Interviewer: The target is a RelE/StbE family addiction module toxin from the Terrabacteria group: MYEVEILPRALGDMNEAVSYIARTLHSPNAAQSLAVGLNAAIEGLSEYPYSHPAYVPIRSLRHEYRRIMVGNYAVFYWVDEAASTVTVARVVYAKRDLNHQLR

The starting design is a 74-residue minibinder: SLKELFFKEADKLEKEAKNLKSSKASIVVAFAYFAGAEAKFVEYVRKSGSSDEESLKKYKLLKKLYEDFVKKNQ

The two are predicted to dock like this:
């Protein structure tokens, strides 16, 4: 089993995403569904942290990130096998559709 | 009615708070439900021109419930 740590930035990311959907988009049911999905995905990392694909960008990073998709949001985390820990670092809007961004 | 929708969202938060596992990630769930109830309360008050005592008392209880949950799980 792994101990799951959540960086303060990742907590802020999640609160910001949920707040945006609930308040700005006026979609509280969608915000609730996202929050439940994020919580379930993060809780599952204590048992199966390798069940999600590695995220390997062109740039080198300090950590070997893995990614979980929860709706349109990506949860980025890494595993420290020696310490038996999982660190959730960021939660970001991952559906930056290239067509949507370029329009 | 808008009052009924607010109390429906309030019931959801109260039930969810009882069932949530204590963790830092569960704070986000509590926040999502509180934001939903708050949005309905604000809409109700805006359209009614004021709030009644029952609805205001419920809103204050929900806010305290959320704040206590955050304190417990920080």
């Amino acid at each position: 089993m792994y101990e799951v740590e959540i960086l303060p930035r990742a907590l802020g990311d999640m609160n910001e995403a949920v707040s945006y959907i609930a308040r700005t988009l006026h979609s509280p049911n969608a915000a609730q569904s996202l929050a439940v999905g994020l919580n379930a995905a993060i809780e599952g990392l204590s048992e199966y942290p390798y069940s999600h694909p590695a995220y390997v960008p062109i740039r080198s990073l300090r950590h070997e990130y893995r990614r979980i998709m929860v709706g349109n949001y990506a949860v980025f985390y890494w595993v420290d096998e020696a310490a038996s820990t999982v660190t959730v670092a960021r939660v970001v809007y991952a559906k930056r559709d290239l067509n949507h961004q370029l329009r | 009615s808008l009052k009924e929708l607010f109390f429906k969202e309030a019931d959801k938060l109260e039930k969810e708070a009882k069932n949530l596992k204590s963790s830092k990630a569960s704070i986000v769930v509590a926040f999502a439900y509180f934001a939903g109830a708050e949005a309905k309360f604000v809409e109700y008050v805006r359209k009614s021109g004021s709030s009644d005592e029952e609805s205001l008392k419920k809103y204050k209880l929900l806010k305290k419930l959320y704040e206590d949950f955050v304190k417990k799980n920080q």

How does it sit?

Designer: Its second helix lies against the target's helices. Binder Val28, Val29 and Phe31 pack against a surface including target Met14, Val18 and Val36, while binder Glu38 forms a salt bridge with target Arg23. From the binder's first helix, Glu9 and Lys12 hydrogen-bond to target Gln32. All structures and binding effects here are predictions, not measurements.

Interviewer: What does Lys21→Glu + Glu38→Phe do to the binder?

Designer: It is predicted to weaken binding greatly, leaving no reliable pose. Phenylalanine cannot keep the salt bridge to target Arg23, and the loop mutation puts a negative charge near target Glu43. Either could matter.

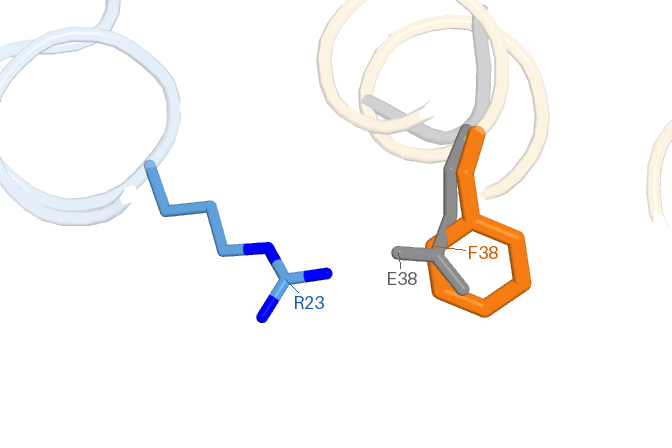
Glu38→Phe near target Arg23, overlaid on the parent's pose, with the old side chain gray, the new orange and the target blue. Here and below, any dashes link polar atoms that lie close in one sampled model; the text counts only contacts that most of the models share.

Interviewer: And Tyr33→Leu?

Designer: That is predicted to be damaging. Tyrosine packs against target Gln32, which leucine only grazes. Binder Glu16 gains a hydrogen bond to that glutamine, but apparently cannot replace a broad ring.

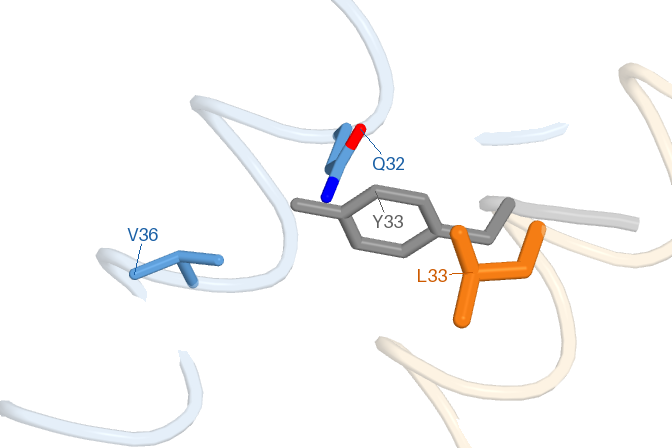
Tyr33→Leu with target Gln32 and Val36.

Interviewer: How about Lys24→Phe?

Designer: Predicted binding weakens sharply, with no dependable pose. Lysine only brushes target Ile6 and Leu11, which hardly explains such a loss. A rigid ring may fit poorly where a flexible chain lies.

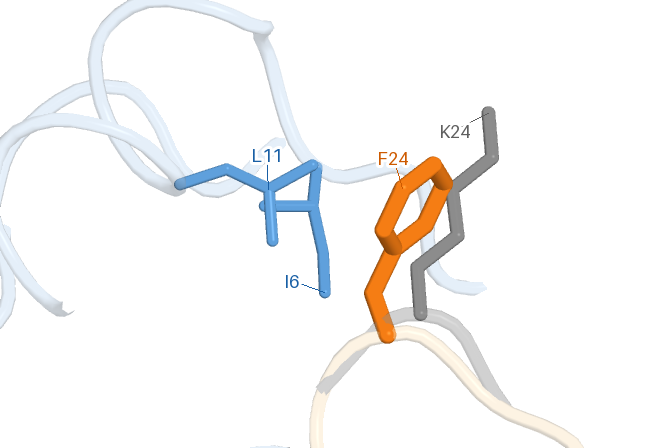
Lys24→Phe near target Ile6 and Leu11, overlaid on the parent's pose.

Interviewer: What about Glu9→Asp + Lys24→Arg + Tyr33→Phe + Glu38→Asp?

Designer: Together they are predicted to be very damaging, and the pose becomes uncertain. Each looks conservative, but shortening both glutamates could strain their links to target Gln32 and Arg23. No single mutation can be blamed.

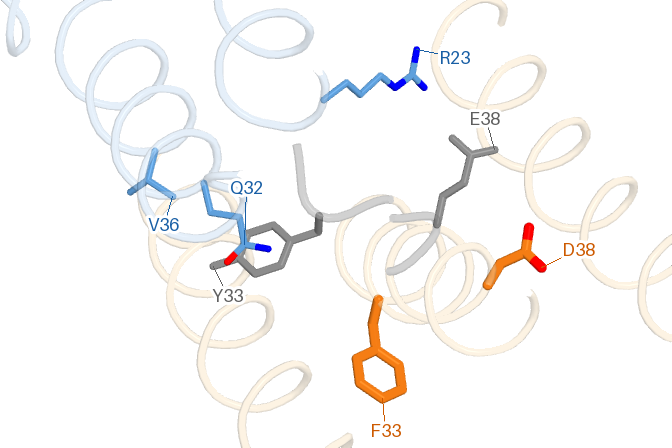
Tyr33→Phe and Glu38→Asp near target Arg23, Gln32 and Val36, overlaid on the parent's pose.

Interviewer: And Ala25→Thr + Tyr33→Phe?

Designer: This pair is predicted to strengthen binding and becomes the parent. Phenylalanine keeps target Gln32 and adds Val36, a suitably nonpolar partner. Threonine keeps target Asn39 but loses Ile42, and binder Ser26 loses its backbone hydrogen bond to Asn39. The ring's extra packing may help, though the pair shares the credit.

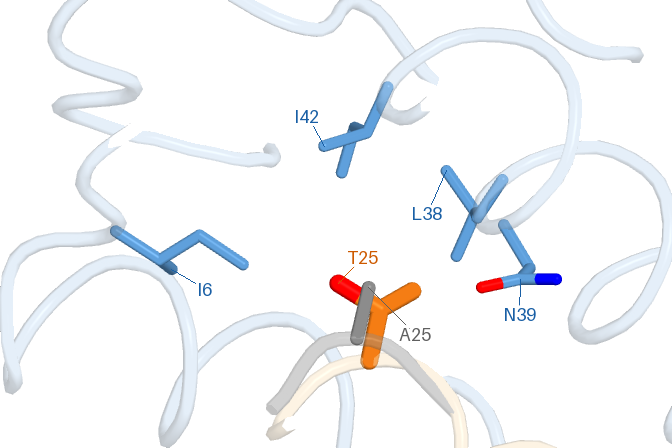
Ala25→Thr with target Asn39 and Ile42.

Interviewer: What happens with Lys21→Glu + Ala32→Tyr?

Designer: The prediction is much weaker binding, in a different pose. Alanine sits against target Gln32, whereas tyrosine lands on Val36 and Asn39, perhaps because it is too large for the original space. Binder Glu21 finds no lasting partner.

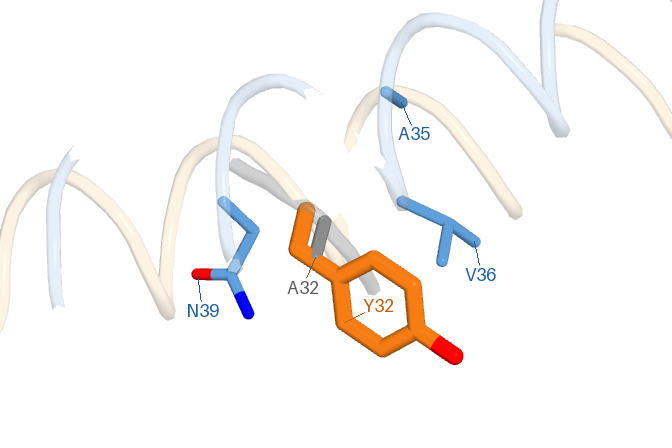
Ala32→Tyr with target Val36 and Asn39, the old binder overlaid on the new pose.

Interviewer: And Glu9→Arg + Lys12→Phe + Ala35→Val + Glu38→Asp?

Designer: The set is predicted to be severely damaging. Phenylalanine gives up lysine's hydrogen bonds to target Asn29 and Gln32, although arginine now bonds to both. Valine packs against target Ala22 and Arg23, and aspartate keeps the salt bridge, so the contacts explain little of the loss.

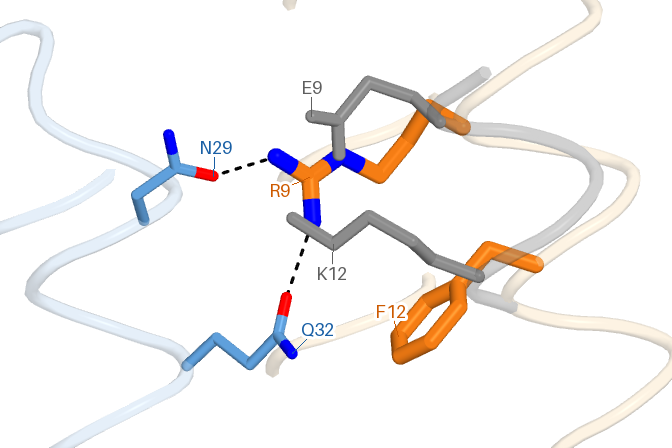
Glu9→Arg and Lys12→Phe with target Asn29 and Gln32.

Interviewer: What of Lys24→Leu + Val28→Ile + Phe31→Leu + Glu38→Met?

Designer: They are predicted to weaken binding drastically, with no trustworthy pose. The packing against target Leu11, Met14 and Val18 is reshaped all at once, and methionine has no charge to offer Arg23.

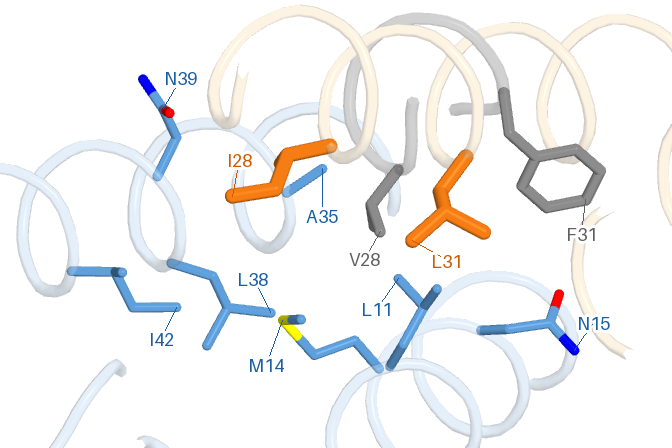
Val28→Ile and Phe31→Leu near target Met14 and Asn15.

Interviewer: And Ala35→Leu alone?

Designer: It is predicted to be highly advantageous, giving a new parent. Alanine scarcely reaches target Ala22 and Arg23, while leucine packs against both, probably filling a gap beside the alanine's methyl and the arginine's nonpolar stem. That evidently outweighs two lost contacts, binder Lys12 with target Asn29 and binder Phe31 with Arg23.

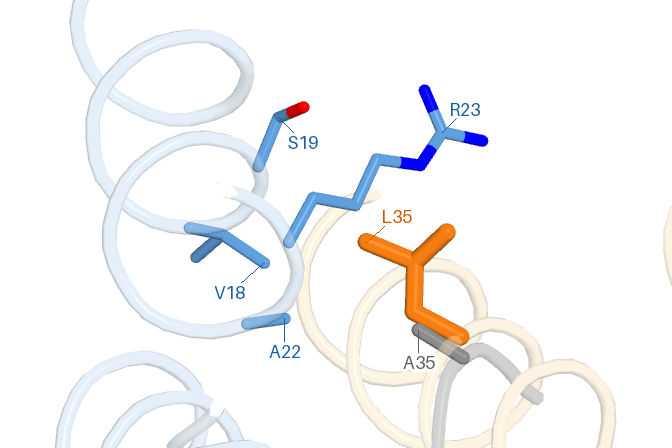
Ala35→Leu with target Val18, Ser19, Ala22 and Arg23.

Interviewer: What does Val28→Ser do?

Designer: It is predicted to weaken binding substantially. Serine still touches target Met14 and adds a hydrogen bond to Asn15, while binder Phe33 loses target Val36. A small polar group seems a poor substitute for valine on this nonpolar patch.

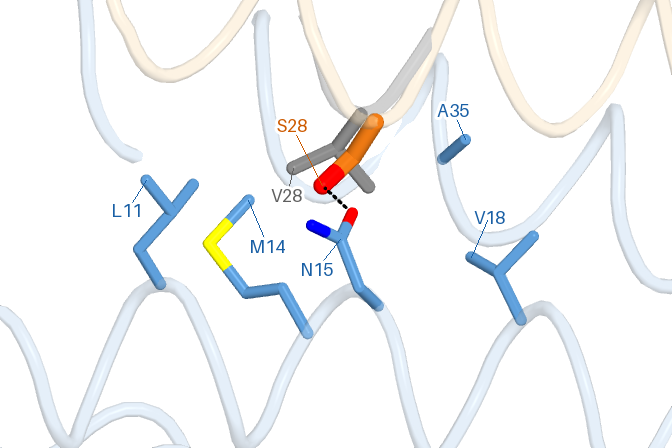
Val28→Ser with target Met14 and Asn15.

Interviewer: And Leu20→Phe + Val28→Met + Leu35→Arg + Glu38→Gln?

Designer: Heavy damage is predicted. Methionine reaches more of the target, including Leu38, while phenylalanine makes no stable contact. Arginine brings a positive charge beside target Arg23 just as glutamine drops the salt bridge, a plausible cause.

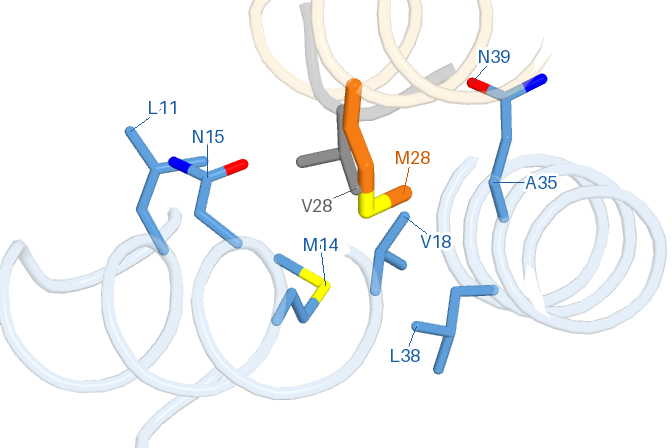
Val28→Met with target Met14, Val18, Ala35 and Leu38.

Interviewer: How does Ser26→Ala + Phe31→Tyr fare?

Designer: It is predicted to be tolerated, with essentially no change, so the parent stays. Either ring covers target Asn15, Val18 and Ser19, and either small residue only skims Asn39.

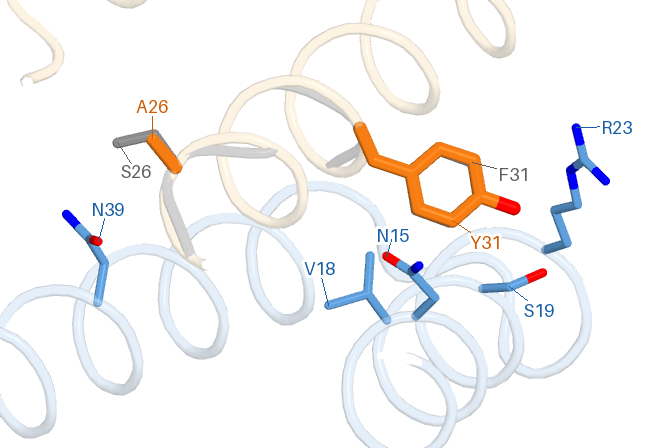
Ser26→Ala and Phe31→Tyr with target Asn15, Val18, Ser19 and Asn39.

Interviewer: And Thr25→Ser + Ser26→Ala + Phe31→Tyr + Ala39→Ile?

Designer: These are predicted to strengthen binding, and all four carry forward. Serine hydrogen-bonds to target Asn39 and adds packing against Ile42, while binder Ala26 bonds to Asn39 through the backbone. Isoleucine reaches target Ala22, where alanine had no lasting contact. Since the middle two mutations were neutral together, the gain probably involves Ser25, Ile39 or both.

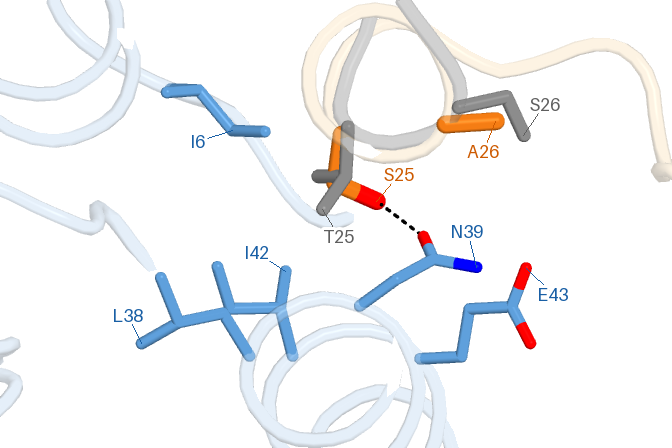
Thr25→Ser and Ser26→Ala with target Asn39 and Ile42.

Interviewer: What about Ser25→Ile + Ala32→Thr + Phe33→Tyr + Leu35→Gly?

Designer: Binding is predicted to weaken severely, without a credible pose. Isoleucine lacks serine's hydroxyl for target Asn39. Glycine removes leucine's packing against target Val18, Ser19 and Ala22, and tends to destabilize helices.

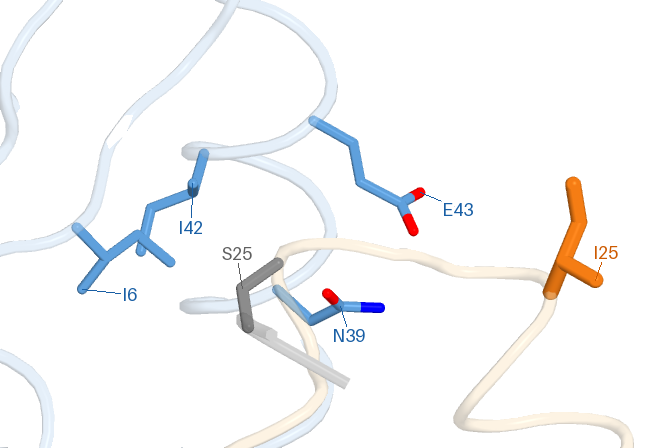
Ser25→Ile near target Asn39 and Ile42, overlaid on the parent's pose.

Interviewer: And Val28→Ile + Ala32→Tyr?

Designer: That pair is predicted to be strongly damaging. Both touch more of the target, isoleucine adding Asn15 and Leu38, tyrosine Val18 and Ala31. Binder Lys24 gains salt bridges to target Glu3 and Glu5, but binder Lys12 loses both hydrogen bonds. The extra bulk may shift the binder.

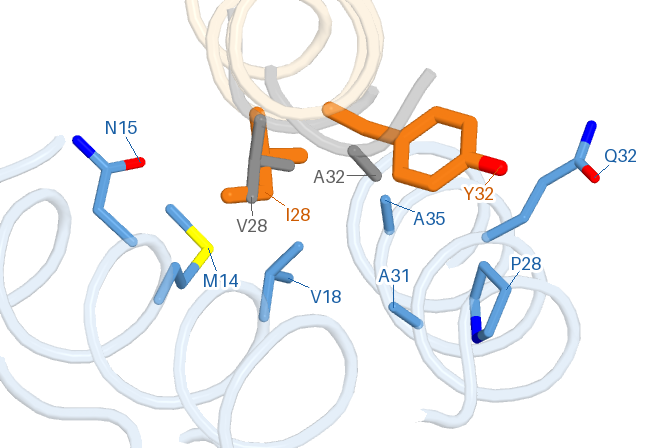
Val28→Ile and Ala32→Tyr with target Met14, Asn15, Val18, Ala31 and Gln32.

Interviewer: What follows from Lys24→Leu + Phe33→Ser?

Designer: Much weaker binding is predicted. Leucine trades target Leu11 for Val4 and Glu5 while keeping Ile6. Serine hardly reaches target Gln32, and binder Lys12 loses its hydrogen bonds there and at Asn29, consistent with the ring supporting this region.

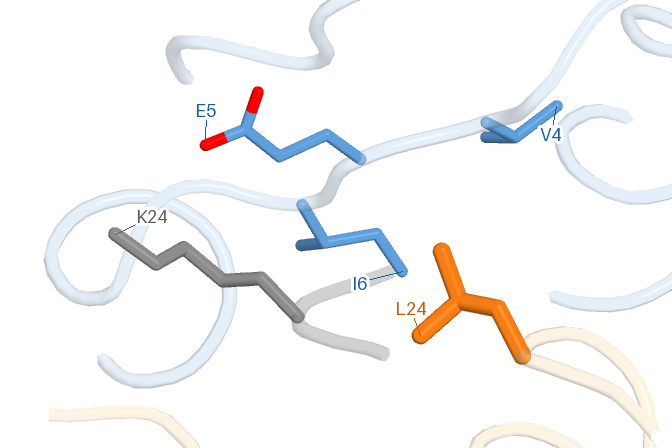
Lys24→Leu with target Val4, Glu5 and Ile6, the old binder overlaid on the new pose.

Interviewer: And Ile39→Leu?

Designer: It is predicted to leave binding about the same, and the parent keeps isoleucine. Leucine retains target Ala22 and adds Arg23, so either branched shape seems to fit.

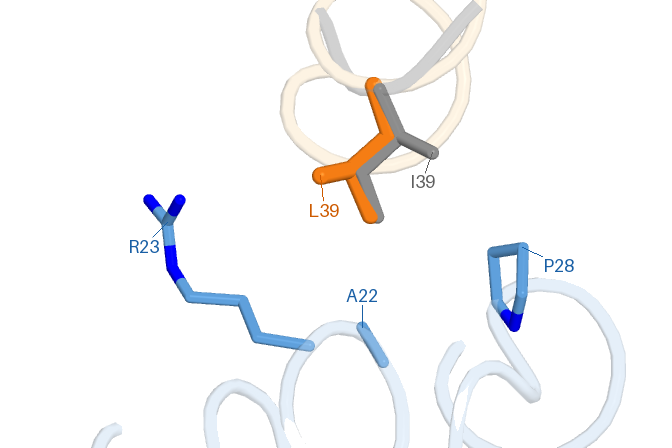
Ile39→Leu with target Ala22 and Arg23.

Interviewer: What about Lys12→Thr + Tyr31→Ala + Phe33→His + Glu38→Gln?

Designer: The combination is predicted to weaken binding greatly. Histidine still packs against target Gln32, but threonine loses the hydrogen bonds to Asn29 and Gln32, alanine abandons Asn15, Val18 and Ser19, and glutamine cannot form the Arg23 salt bridge.

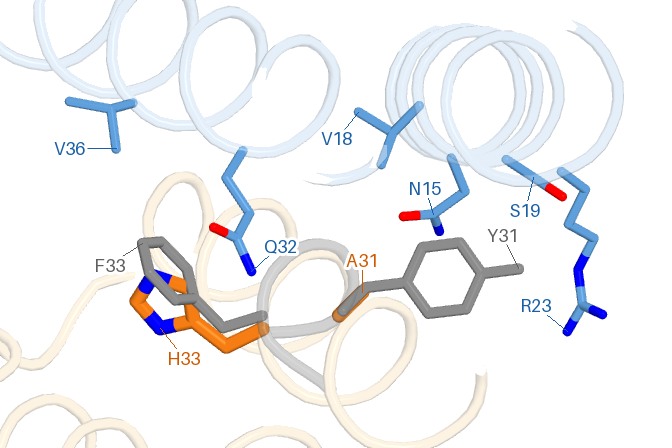
Tyr31→Ala and Phe33→His with target Asn15, Val18, Ser19 and Gln32.

Interviewer: Which design is best overall?

Designer: The one carrying Ala25→Ser + Ser26→Ala + Phe31→Tyr + Tyr33→Phe + Ala35→Leu + Ala39→Ile. It is predicted to bind far more strongly than the start, with a confidently modelled interface.

Its sequence is: SLKELFFKEADKLEKEAKNLKSSKSAIVVAYAFFLGAEIKFVEYVRKSGSSDEESLKKYKLLKKLYEDFVKKNQ

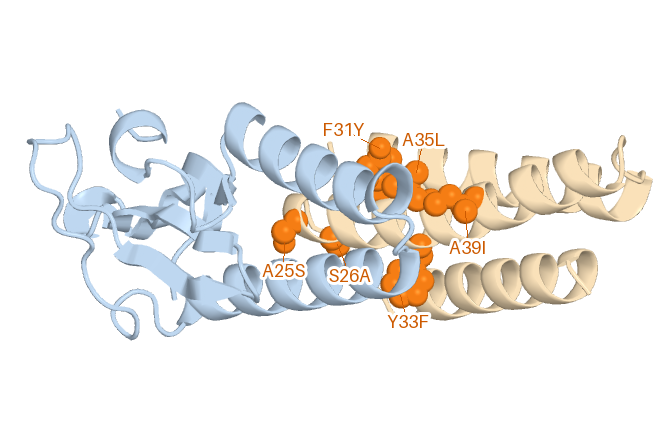
The final complex, with the target pale blue, the binder pale orange and side chains that differ from the start as orange spheres.

Interviewer: So what does this target want from a binder?

Designer: The predictions favor a closely fitted helix. The clearest evidence, from single mutations, supports binder Leu35 against target Ala22, Val28 against Met14, a ring at 33 against Gln32, and lysine over phenylalanine at 24 beside Ile6 and Leu11.

The best model also uses small residues at binder 25, 26 and 32, valine at 29, a ring at 31 over target Val18, and isoleucine at 39, where leucine serves equally. Binder Lys12 hydrogen-bonds to target Asn29 and Gln32, and binder Glu38 pairs with target Arg23.

Avoid serine at 28 and losing the ring at 33. Extra bulk at 28 or 32, positive charge at 35 and an uncharged residue at 38 also look unfavorable, though they appear only in combinations. More contacts alone do not mean stronger predicted binding.